How does an antibody hold on to a surface that is crowded with charge and also partly greasy? This site, on a GYD domain-containing protein from Actinomycetota, sets a lysine among several glutamates along a helix, next to hydrophobic side chains on a neighbouring strand. Burying a charge costs it its water, so a binder has to offer polar partners in some places and close nonpolar contact in others.

The target sequence: MFTYVGLVRLTEEGQGKLHEAPTYLEKIGKIIEEEGGILEDVYAVMGPWDFFAIVKYPDNETAFRVLARIGMLEVVKTETFPAEKVDVFFKALV

The starting antibody Fv: VH: EVQLQQSGPVLVKPGASVKISCKASGYDIYHHRTHWVRQSNGKSLEWIGRIFSVLNLTSYKHNFKDKASLTVDKSSSTAYMELHSLTSEDSAVYYCARSPLKYWGQGTTLTVSS VL: QAVVTQESALTTSPGETVTLTCRSSTGAITEGNDVNWVQEKPDHLFTGLIAGTTKRFPGVPARFSGSLIGDKAALTITGAQTEDEAIYFCALEIDGEDVFGGGTKLTVL

Computed backbone of the complex, before any changes:
């Protein structure tokens, strides 16, 4: 399982459906589960992004498949980064 | 190994409340949706609701909205369902199941009797 | 209230192909309904077979397949075995709620 970080922004359509947000959040969670991923945590954030998510997927193919399915809901835009815990990064510094 | 272990059978009087537990092992229940379902004698399965702790989302079937309360204790990896104002019509076997319904608990028999 | 309807009982023989169906009172079943198939064996032993309408869980025998046929969801058992004698439930998402069918008792003689 590999860790990914997602920055998430509501589209204009997603903002117009905000009262339906619990439904769309559950659909996103369901998509992640169906593809074999894990939604580790989600934060509401300040600034140009609305949410910050930590997710795990078995491979990049799965991550792209999940992102495509989420995009078809037309409620969010995302930027996704492969990520690792900071202690892994420090081990590389010797 | 993924397992869901439910609390034992319960016998209560009408008007009581009960709390049924569902302990997850082999995974962290906080990251997964947990469903609650009941099976009445001679009836099909009834979906009661689900909880998704990482998003703090809880959904109930309309007729259970005032009957059931779903919670999760993250530290013990245990889901709970509290049932209120019980009547004899609530006598059933109650199950927890992990989404998308592959893994089920063994069931908790609830008997409401005067 | 949405009602999900299944055959109450079906009988088959070992080696035969049998198809169980699941119908919604609200209209044709689509991929958006996310059909699940669940098996109940004696003493309330429940396990999932299919999620996402067609996706077999790991460890579920390949003889089980899920599909959409016309307006209905279907569970097909290709080459039924005596151990497949069980009750089979479909469940689908309708208006944000999960709805179970009445269950099909499959007898394998």
């Amino acid at each position: 399982m590999f860790t990914y970080v997602g920055l998430v922004r509501l589209t204009e359509e997603g903002q117009g459906k905000l009262h339906e947000a619990p439904t769309y959040l559950e659909k996103i969670g369901k998509i992640i589960e169906e593809e074999g991923g894990i939604l580790e945590d989600v934060y509401a954030v300040m600034g140009p992004w609305d949410f910050f998510a930590i997710v795990k997927y078995p491979d990049n193919e799965t991550a792209f498949r999940v992102l495509a399915r989420i995009g078809m809901l037309e409620v969010v835009k995302t930027e996704t980064f492969p990520a690792e815990k900071v202690d892994v990064f420090f081990k590389a510094l010797v | 190994e993924v397992q869901l272990q439910q609390s034992g059978p319960v016998l209560v009087k009408p008007g009581a409340s009960v709390k049924i537990s569902c302990k997850a092992s082999g995974y962290d229940i906080y990251h997964h949706r947990t469903h609650w379902v009941r099976q009445s004698n001679g009836k099909s399965l009834e979906w009661i609701g689900r909880i998704f702790s990482v998003l703090n989302l809880t959904s109930y079937k309309h007729n259970f909205k005032d009957k059931a309360s779903l919670t999760v204790d993250k530290s013990s990896s245990t889901a709970y369902m509290e049932l209120h104002s019980l009547t004899s019509e609530d006598s059933a076997v109650y199950y927890c199941a992990r989404s998308p319904l592959k893994y089920w608990g063994q069931g908790t028999t609830l008997t409401v009797s005067s | 209230q949405a009602v999900v309807t299944q055959e109450s009982a079906l009988t088959t023989s070992p080696g035969e192909t049998v198809t169980l169906t699941c119908r919604s009172s609200t209209g044709a079943i689509t991929e958006g309904n996310d059909v699940n198939w669940v098996q109940e064996k004696p003493d309330h032993l429940f396990t999932g077979l299919i999620a996402g309408t067609t996706k077999r869980f790991p460890g579920v025998p390949a003889r089980f397949s899920g599909s959409l046929i016309g307006d209905k969801a279907a569970l097909t058992i290709t080459g039924a075995q005596t151990e497949d004698e069980a009750i089979y439930f479909c469940a689908l998402e309708i208006d944000g709620e999960d709805v179970f069918g009445g269950g099909t008792k499959l007898t394998v003689l």

All structures here are computed, and every verdict reflects a prediction about the interface, not a measured affinity. Binder residues are marked HC for heavy chain or LC for light chain, and are numbered sequentially along each chain, not by an antibody scheme. Unmarked residues belong to the target. Each candidate is built on, and compared with, the best design so far: the baseline.

What does HC S99R do in CDR-H3, where the serine hydrogen bonds to the target's E33? The candidate ranks worse. The arginine only grazes E33, and although HC P100 now leans on that glutamate, HC R33 loses its packing against it and HC F52 comes away from L39. The charge is complementary, but the long side chain probably lacks the room to use it.

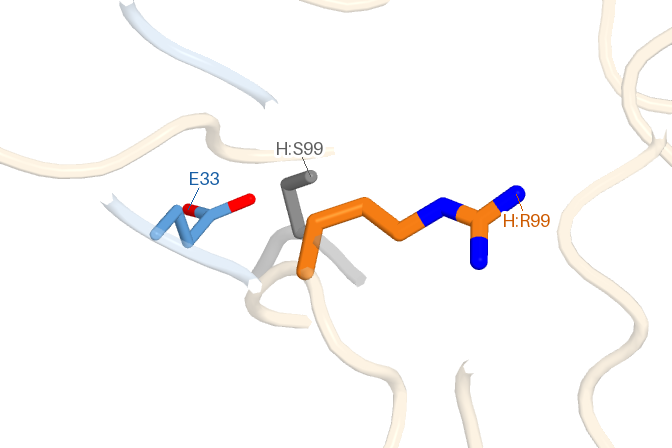
HC S99R beside target E33, with the old side chain in gray, the new one in orange and the target in blue. Only one of the repeated predictions is pictured each time, with dashes for its possible hydrogen bonds; some don't hold up in repeat predictions, and the text doesn't count them.

How about HC V54M, in CDR-H2, where valine rests against L39 and D41 on the strand? It comes out behind in the prediction. Methionine keeps those contacts and adds E40, while HC F52 loses touch with G29. The extra length may shift the loop enough to unseat the nearby ring.

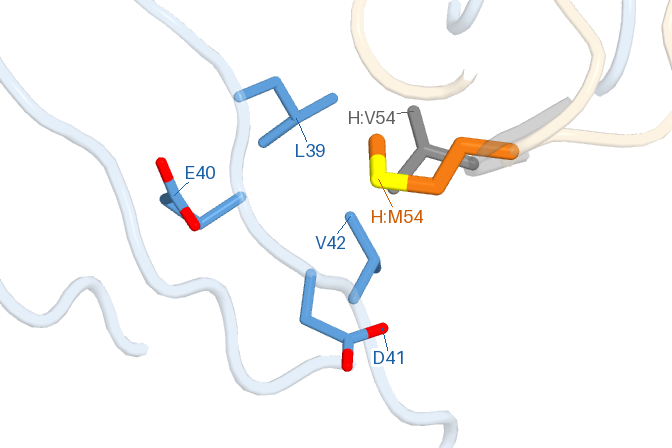
HC V54M with target L39, E40, D41 and V42.

Can HC S99Y, with a hydroxyl on a much longer arm, stand in for the serine that bonds to E33? This is a predicted loss. Tyrosine lies against K30, E33 and E34 and hydrogen bonds to E34, and HC F52 also reaches E33. Yet the serine's bond to E33 is gone, as it was with arginine, which suggests that this small, well-placed donor is worth more than added bulk.

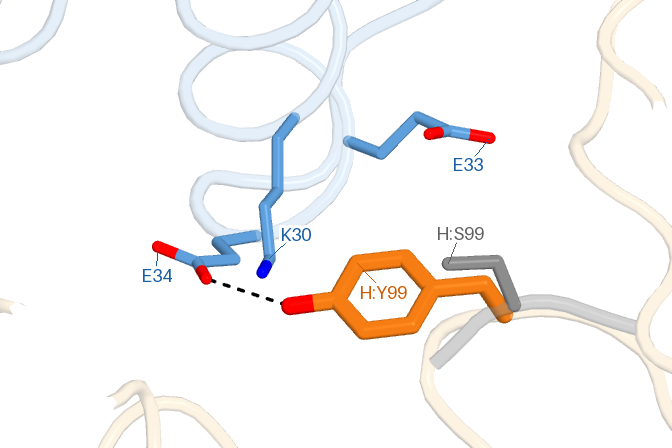
HC S99Y with target K30, E33 and E34.

What happens when HC Y30G, HC P100A and LC E93W arrive together? The tyrosine only brushes E40 and D41, the proline has no steady contact, and the glutamate forms a salt bridge with K30. The ranking is about level, so the baseline stays. Glycine makes no lasting contact, the alanine's backbone bonds to E33, and tryptophan lies against K27 and K30. Gone are that salt bridge, the HC S99 bond to E33 and the HC F52 contact with G29. Gains and losses may simply cancel.

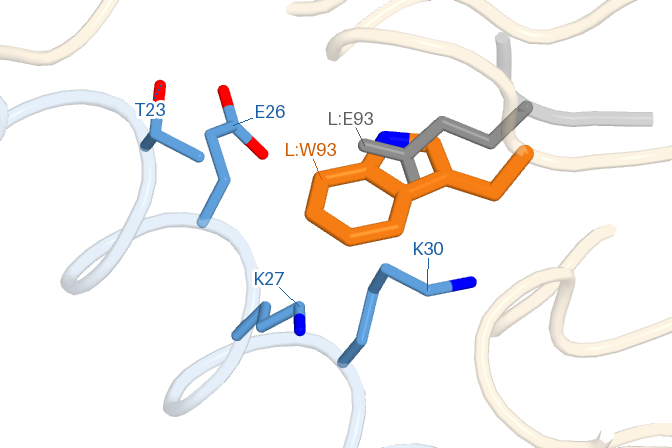
LC E93W with target T23, E26, K27 and K30.

What of HC S59D, at a CDR-H2 serine that sits just within reach of E26? The candidate ranks worse. The aspartate puts a negative charge close to the glutamate, and with no other contact changing, repulsion is the likely explanation.

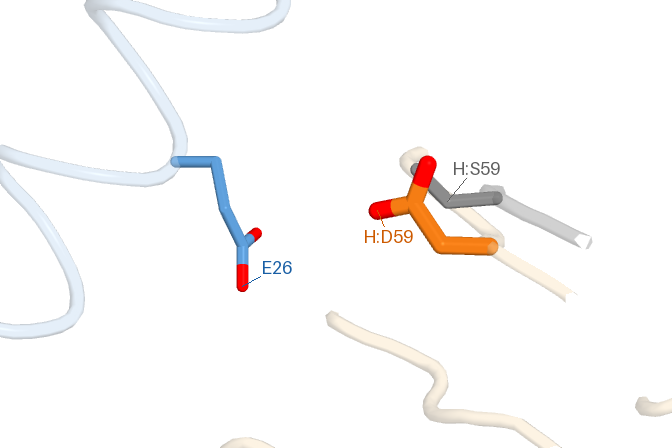
HC S59D beside target E26.

How does the helix respond to HC R33W, HC R50M and HC L57H? HC R33 lies against K30 and E33, holding E33 by both a salt bridge and a backbone hydrogen bond; HC R50 pairs with E26; and HC L57 touches P22. The predicted loss is large. Tryptophan keeps the backbone bond and meets E26 and E33, methionine meets E26 and K30, and histidine bonds to E26 while staying on P22. HC H32 gains a bond to E33, but the contacts of HC F52 with G29 and LC D34 with K30 loosen. Losing both arginine salt bridges probably leaves the glutamates covered without a countercharge, though no single replacement can be blamed.

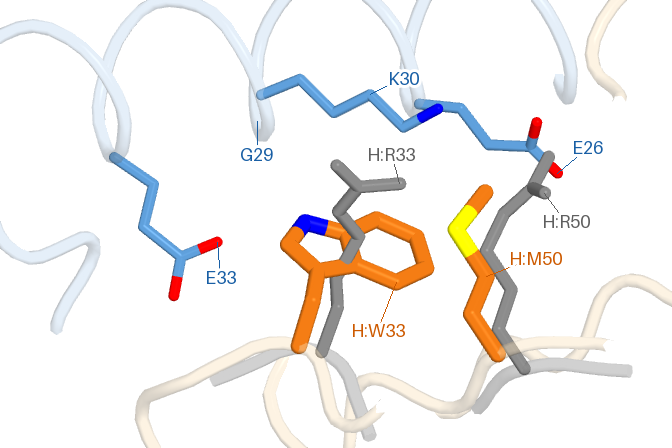
HC R33W and HC R50M with target E26, G29, K30 and E33.

Does HC Y30I matter, given how lightly this CDR-H1 tyrosine touches E40 and D41? It does: the design falls behind in the prediction. Isoleucine makes no steady contact and nothing else changes, so the contacts do little to explain the result, especially as glycine here was part of a level candidate.

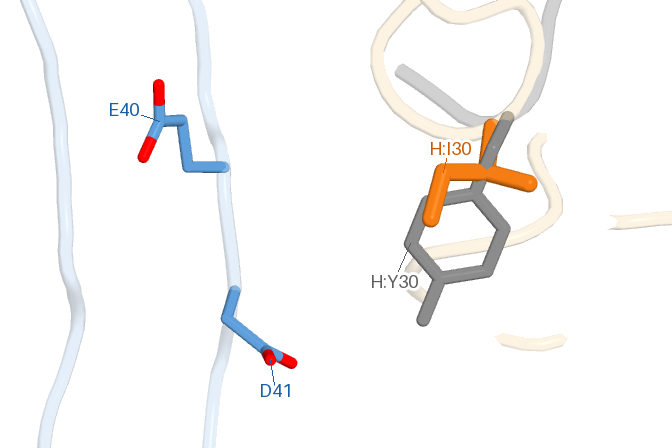
HC Y30I with target E40 and D41.

What if CDR-H2 takes HC V54Y, HC L55R and HC S59G at once? The valine sits on L39 and D41, the leucine on the hydrophobic patch of L25, L39 and V42, and the serine at the edge of E26. This ranks far worse, and the prediction cannot place the antibody reliably. With no contacts to read, one guess is that a bulky ring and a charge are too much for the patch.

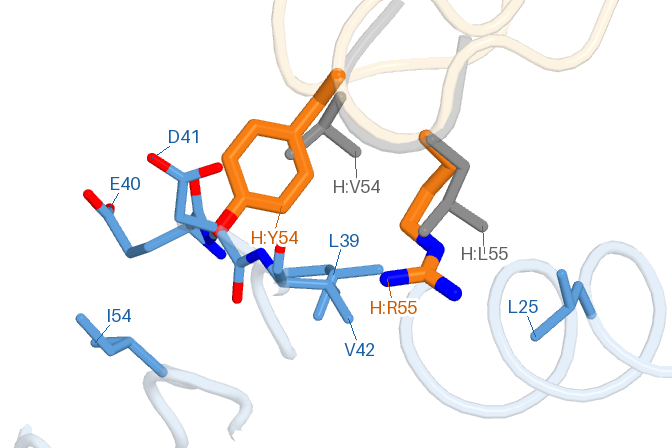
HC V54Y and HC L55R, laid onto the earlier design's pose, with target L25, L39, E40, D41, V42 and I54.

And HC F52G with HC L55F and LC D34R? The phenylalanine covers G29 and L39, the leucine occupies the hydrophobic patch, and the aspartate pairs with K30 while lying near E34. The candidate comes out far behind, with no dependable binding pose. Removing the ring over G29, enlarging the residue on the patch and putting a positive charge near K30 could each contribute.

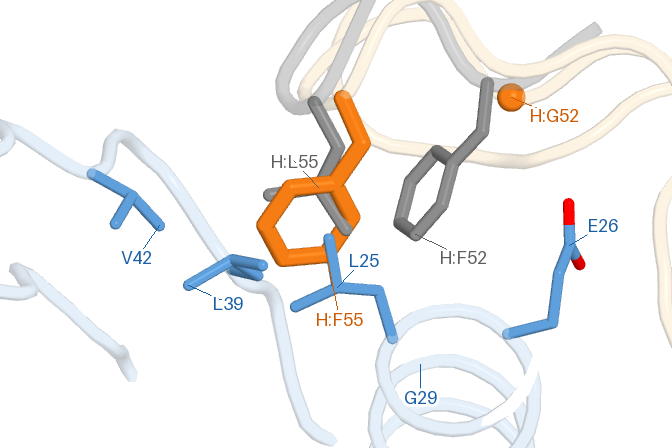
HC L55F and HC F52G with target L25, E26, G29, L39 and V42.

Where do HC H32N, LC D34S and LC D95N lead? The histidine scarcely meets E33, LC D34 has its salt bridge to K30 and its like-charged neighbour E34, and LC D95 has no steady contact. The result is a predicted gain, and all three replacements enter the baseline. The serine hydrogen bonds to E34, HC P100 settles against E33, and the asparagines stay as uninvolved as the residues they replace. Trading repulsion for a hydrogen bond plausibly outweighs the lost salt bridge, since LC E93 still pairs with K30, but the credit belongs to the set.

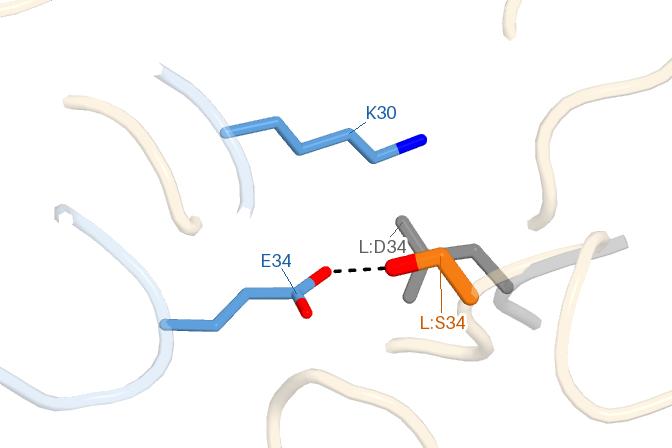
LC D34S with target K30 and E34.

What does HC L55V do, shortening the leucine that spans L25, L39 and V42? It ranks better and is carried forward. Valine touches only V42, while HC L57 picks up L25 and HC R33 gives up some packing against E26. The smaller side chain may let the loop sit more comfortably, with its neighbour sharing the patch. That would fit the poor showing of the candidates with arginine or phenylalanine here.

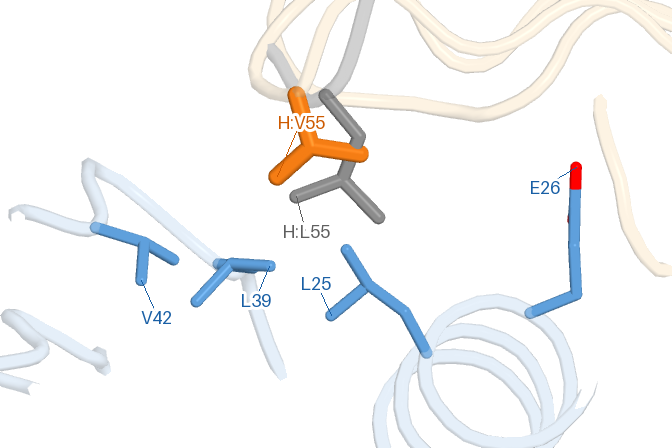
HC L55V with target L25, E26, L39 and V42.

How does HC R33I fare, now that this CDR-H1 arginine forms salt bridges to both E26 and E33, as well as lying along K30? It brings a large predicted loss. Isoleucine keeps the backbone bond and packing with E33, and HC N32 adds a bond to it, but both salt bridges vanish and HC F52 leaves E26. The arginine's charge and reach appear to be what counts.

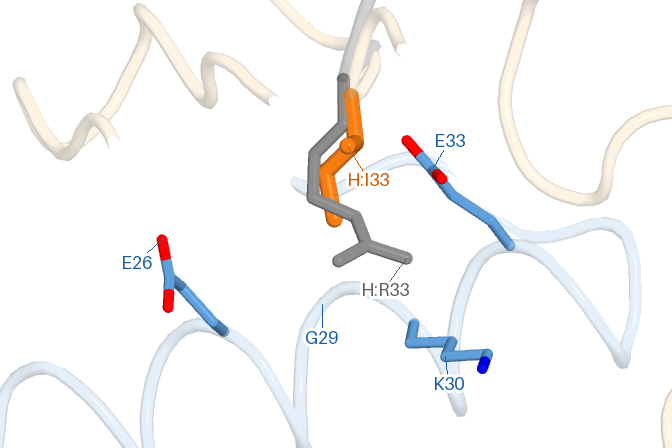
HC R33I with target E26, G29, K30 and E33.

What if HC R33I is joined by HC K102R and LC E93W? These replace the arginine bridging E26 and E33, a CDR-H3 lysine with no steady contact, and the glutamate paired with K30. The candidate ranks worse, though by less than HC R33I alone. Isoleucine again holds only E33, and HC R102 stays clear of the target. Tryptophan lies against E26, K27 and K30, the LC G32 backbone and LC S34 bond to K27, and LC D98 pairs with K30. These light-chain contacts may partly offset the missing arginine.

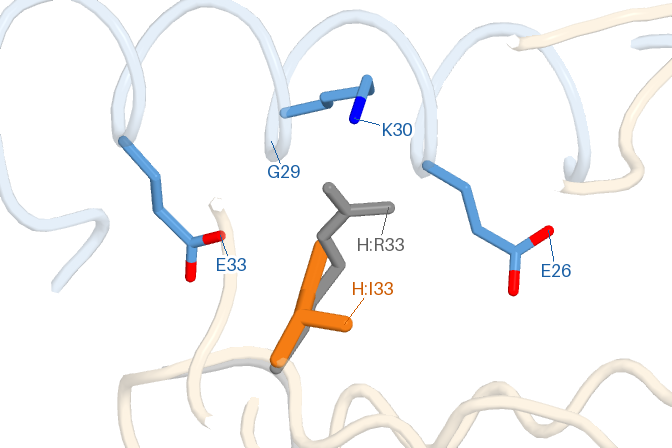
HC R33I with target E26, G29, K30 and E33.

Can HC R33W by itself take over from the arginine between E26 and E33? It lands far behind in the prediction. The ring reaches both glutamates and the backbone bond survives, while LC D98 gains a salt bridge to K30. However, HC H31 loses I38, and HC F52 loses E26 and G29. Tryptophan cannot balance the acids' charge, and its width probably displaces its neighbours too.

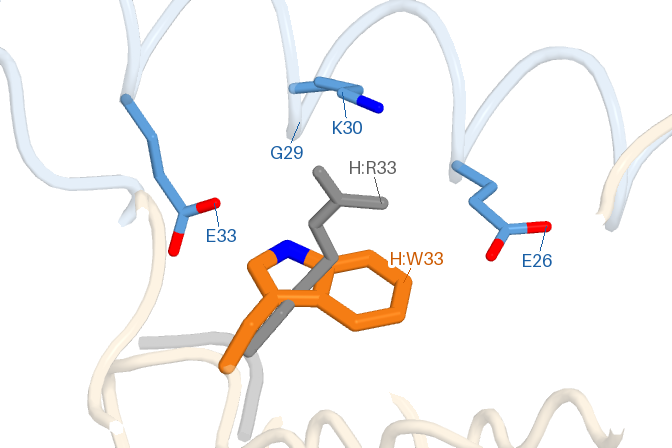
HC R33W with target E26, G29, K30 and E33.

What about HC K102R alone, at the lysine that makes no steady target contact? The ranking is essentially unchanged, and the baseline stays. Arginine keeps the same charge and makes no lasting contact either, so the target probably senses little difference.

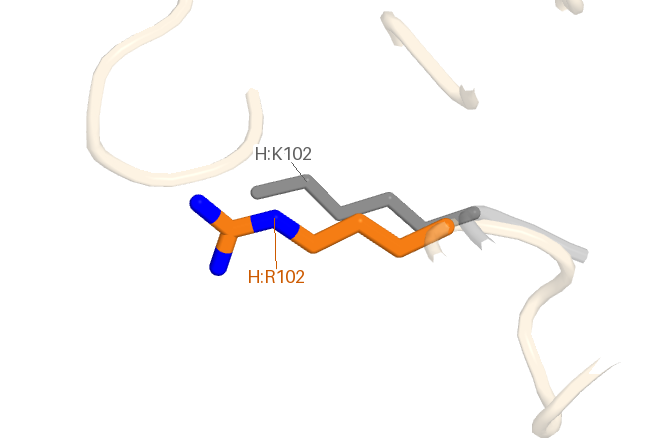
HC K102R, with no target residue close enough to be drawn.

The best design overall carries HC H32N, HC L55V, LC D34S and LC D95N. It ranks better than the start, and its interface is predicted with moderate confidence.

Its sequence: VH: EVQLQQSGPVLVKPGASVKISCKASGYDIYHNRTHWVRQSNGKSLEWIGRIFSVVNLTSYKHNFKDKASLTVDKSSSTAYMELHSLTSEDSAVYYCARSPLKYWGQGTTLTVSS VL: QAVVTQESALTTSPGETVTLTCRSSTGAITEGNSVNWVQEKPDHLFTGLIAGTTKRFPGVPARFSGSLIGDKAALTITGAQTEDEAIYFCALEINGEDVFGGGTKLTVL

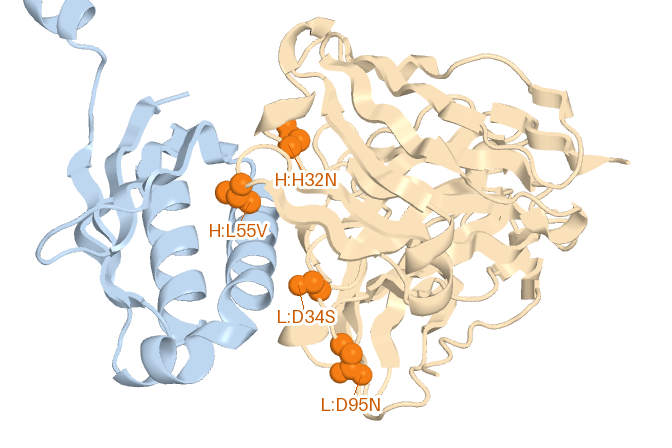
The whole final complex, with the target in pale blue, the binder in pale orange and the side chains that differ from the start as orange spheres.

On the helix, the predictions favor positive charge facing the glutamates. The clearest case is arginine at HC 33, bridging E26 and E33, with HC R50 also pairing with E26. Small hydroxyl side chains fill in around them: HC S59 bonds to E26, HC S99 to E33 and LC S34 to E34. LC E93 supplies a partner for K30, and LC K55 for E35.

Toward the strand, they favor nonpolar side chains of measured size: the HC F52 ring over G29 and L39, valines at HC 54 and HC 55 against L39 and V42, and HC L57 on P22 and L25. HC H31 holds the edge, resting on I38 and bonding to the backbone of E40. The things to avoid are a hydrophobic residue at HC 33, an acid beside E26, and extra bulk at HC 99 or HC 54, even when it appears to add contact.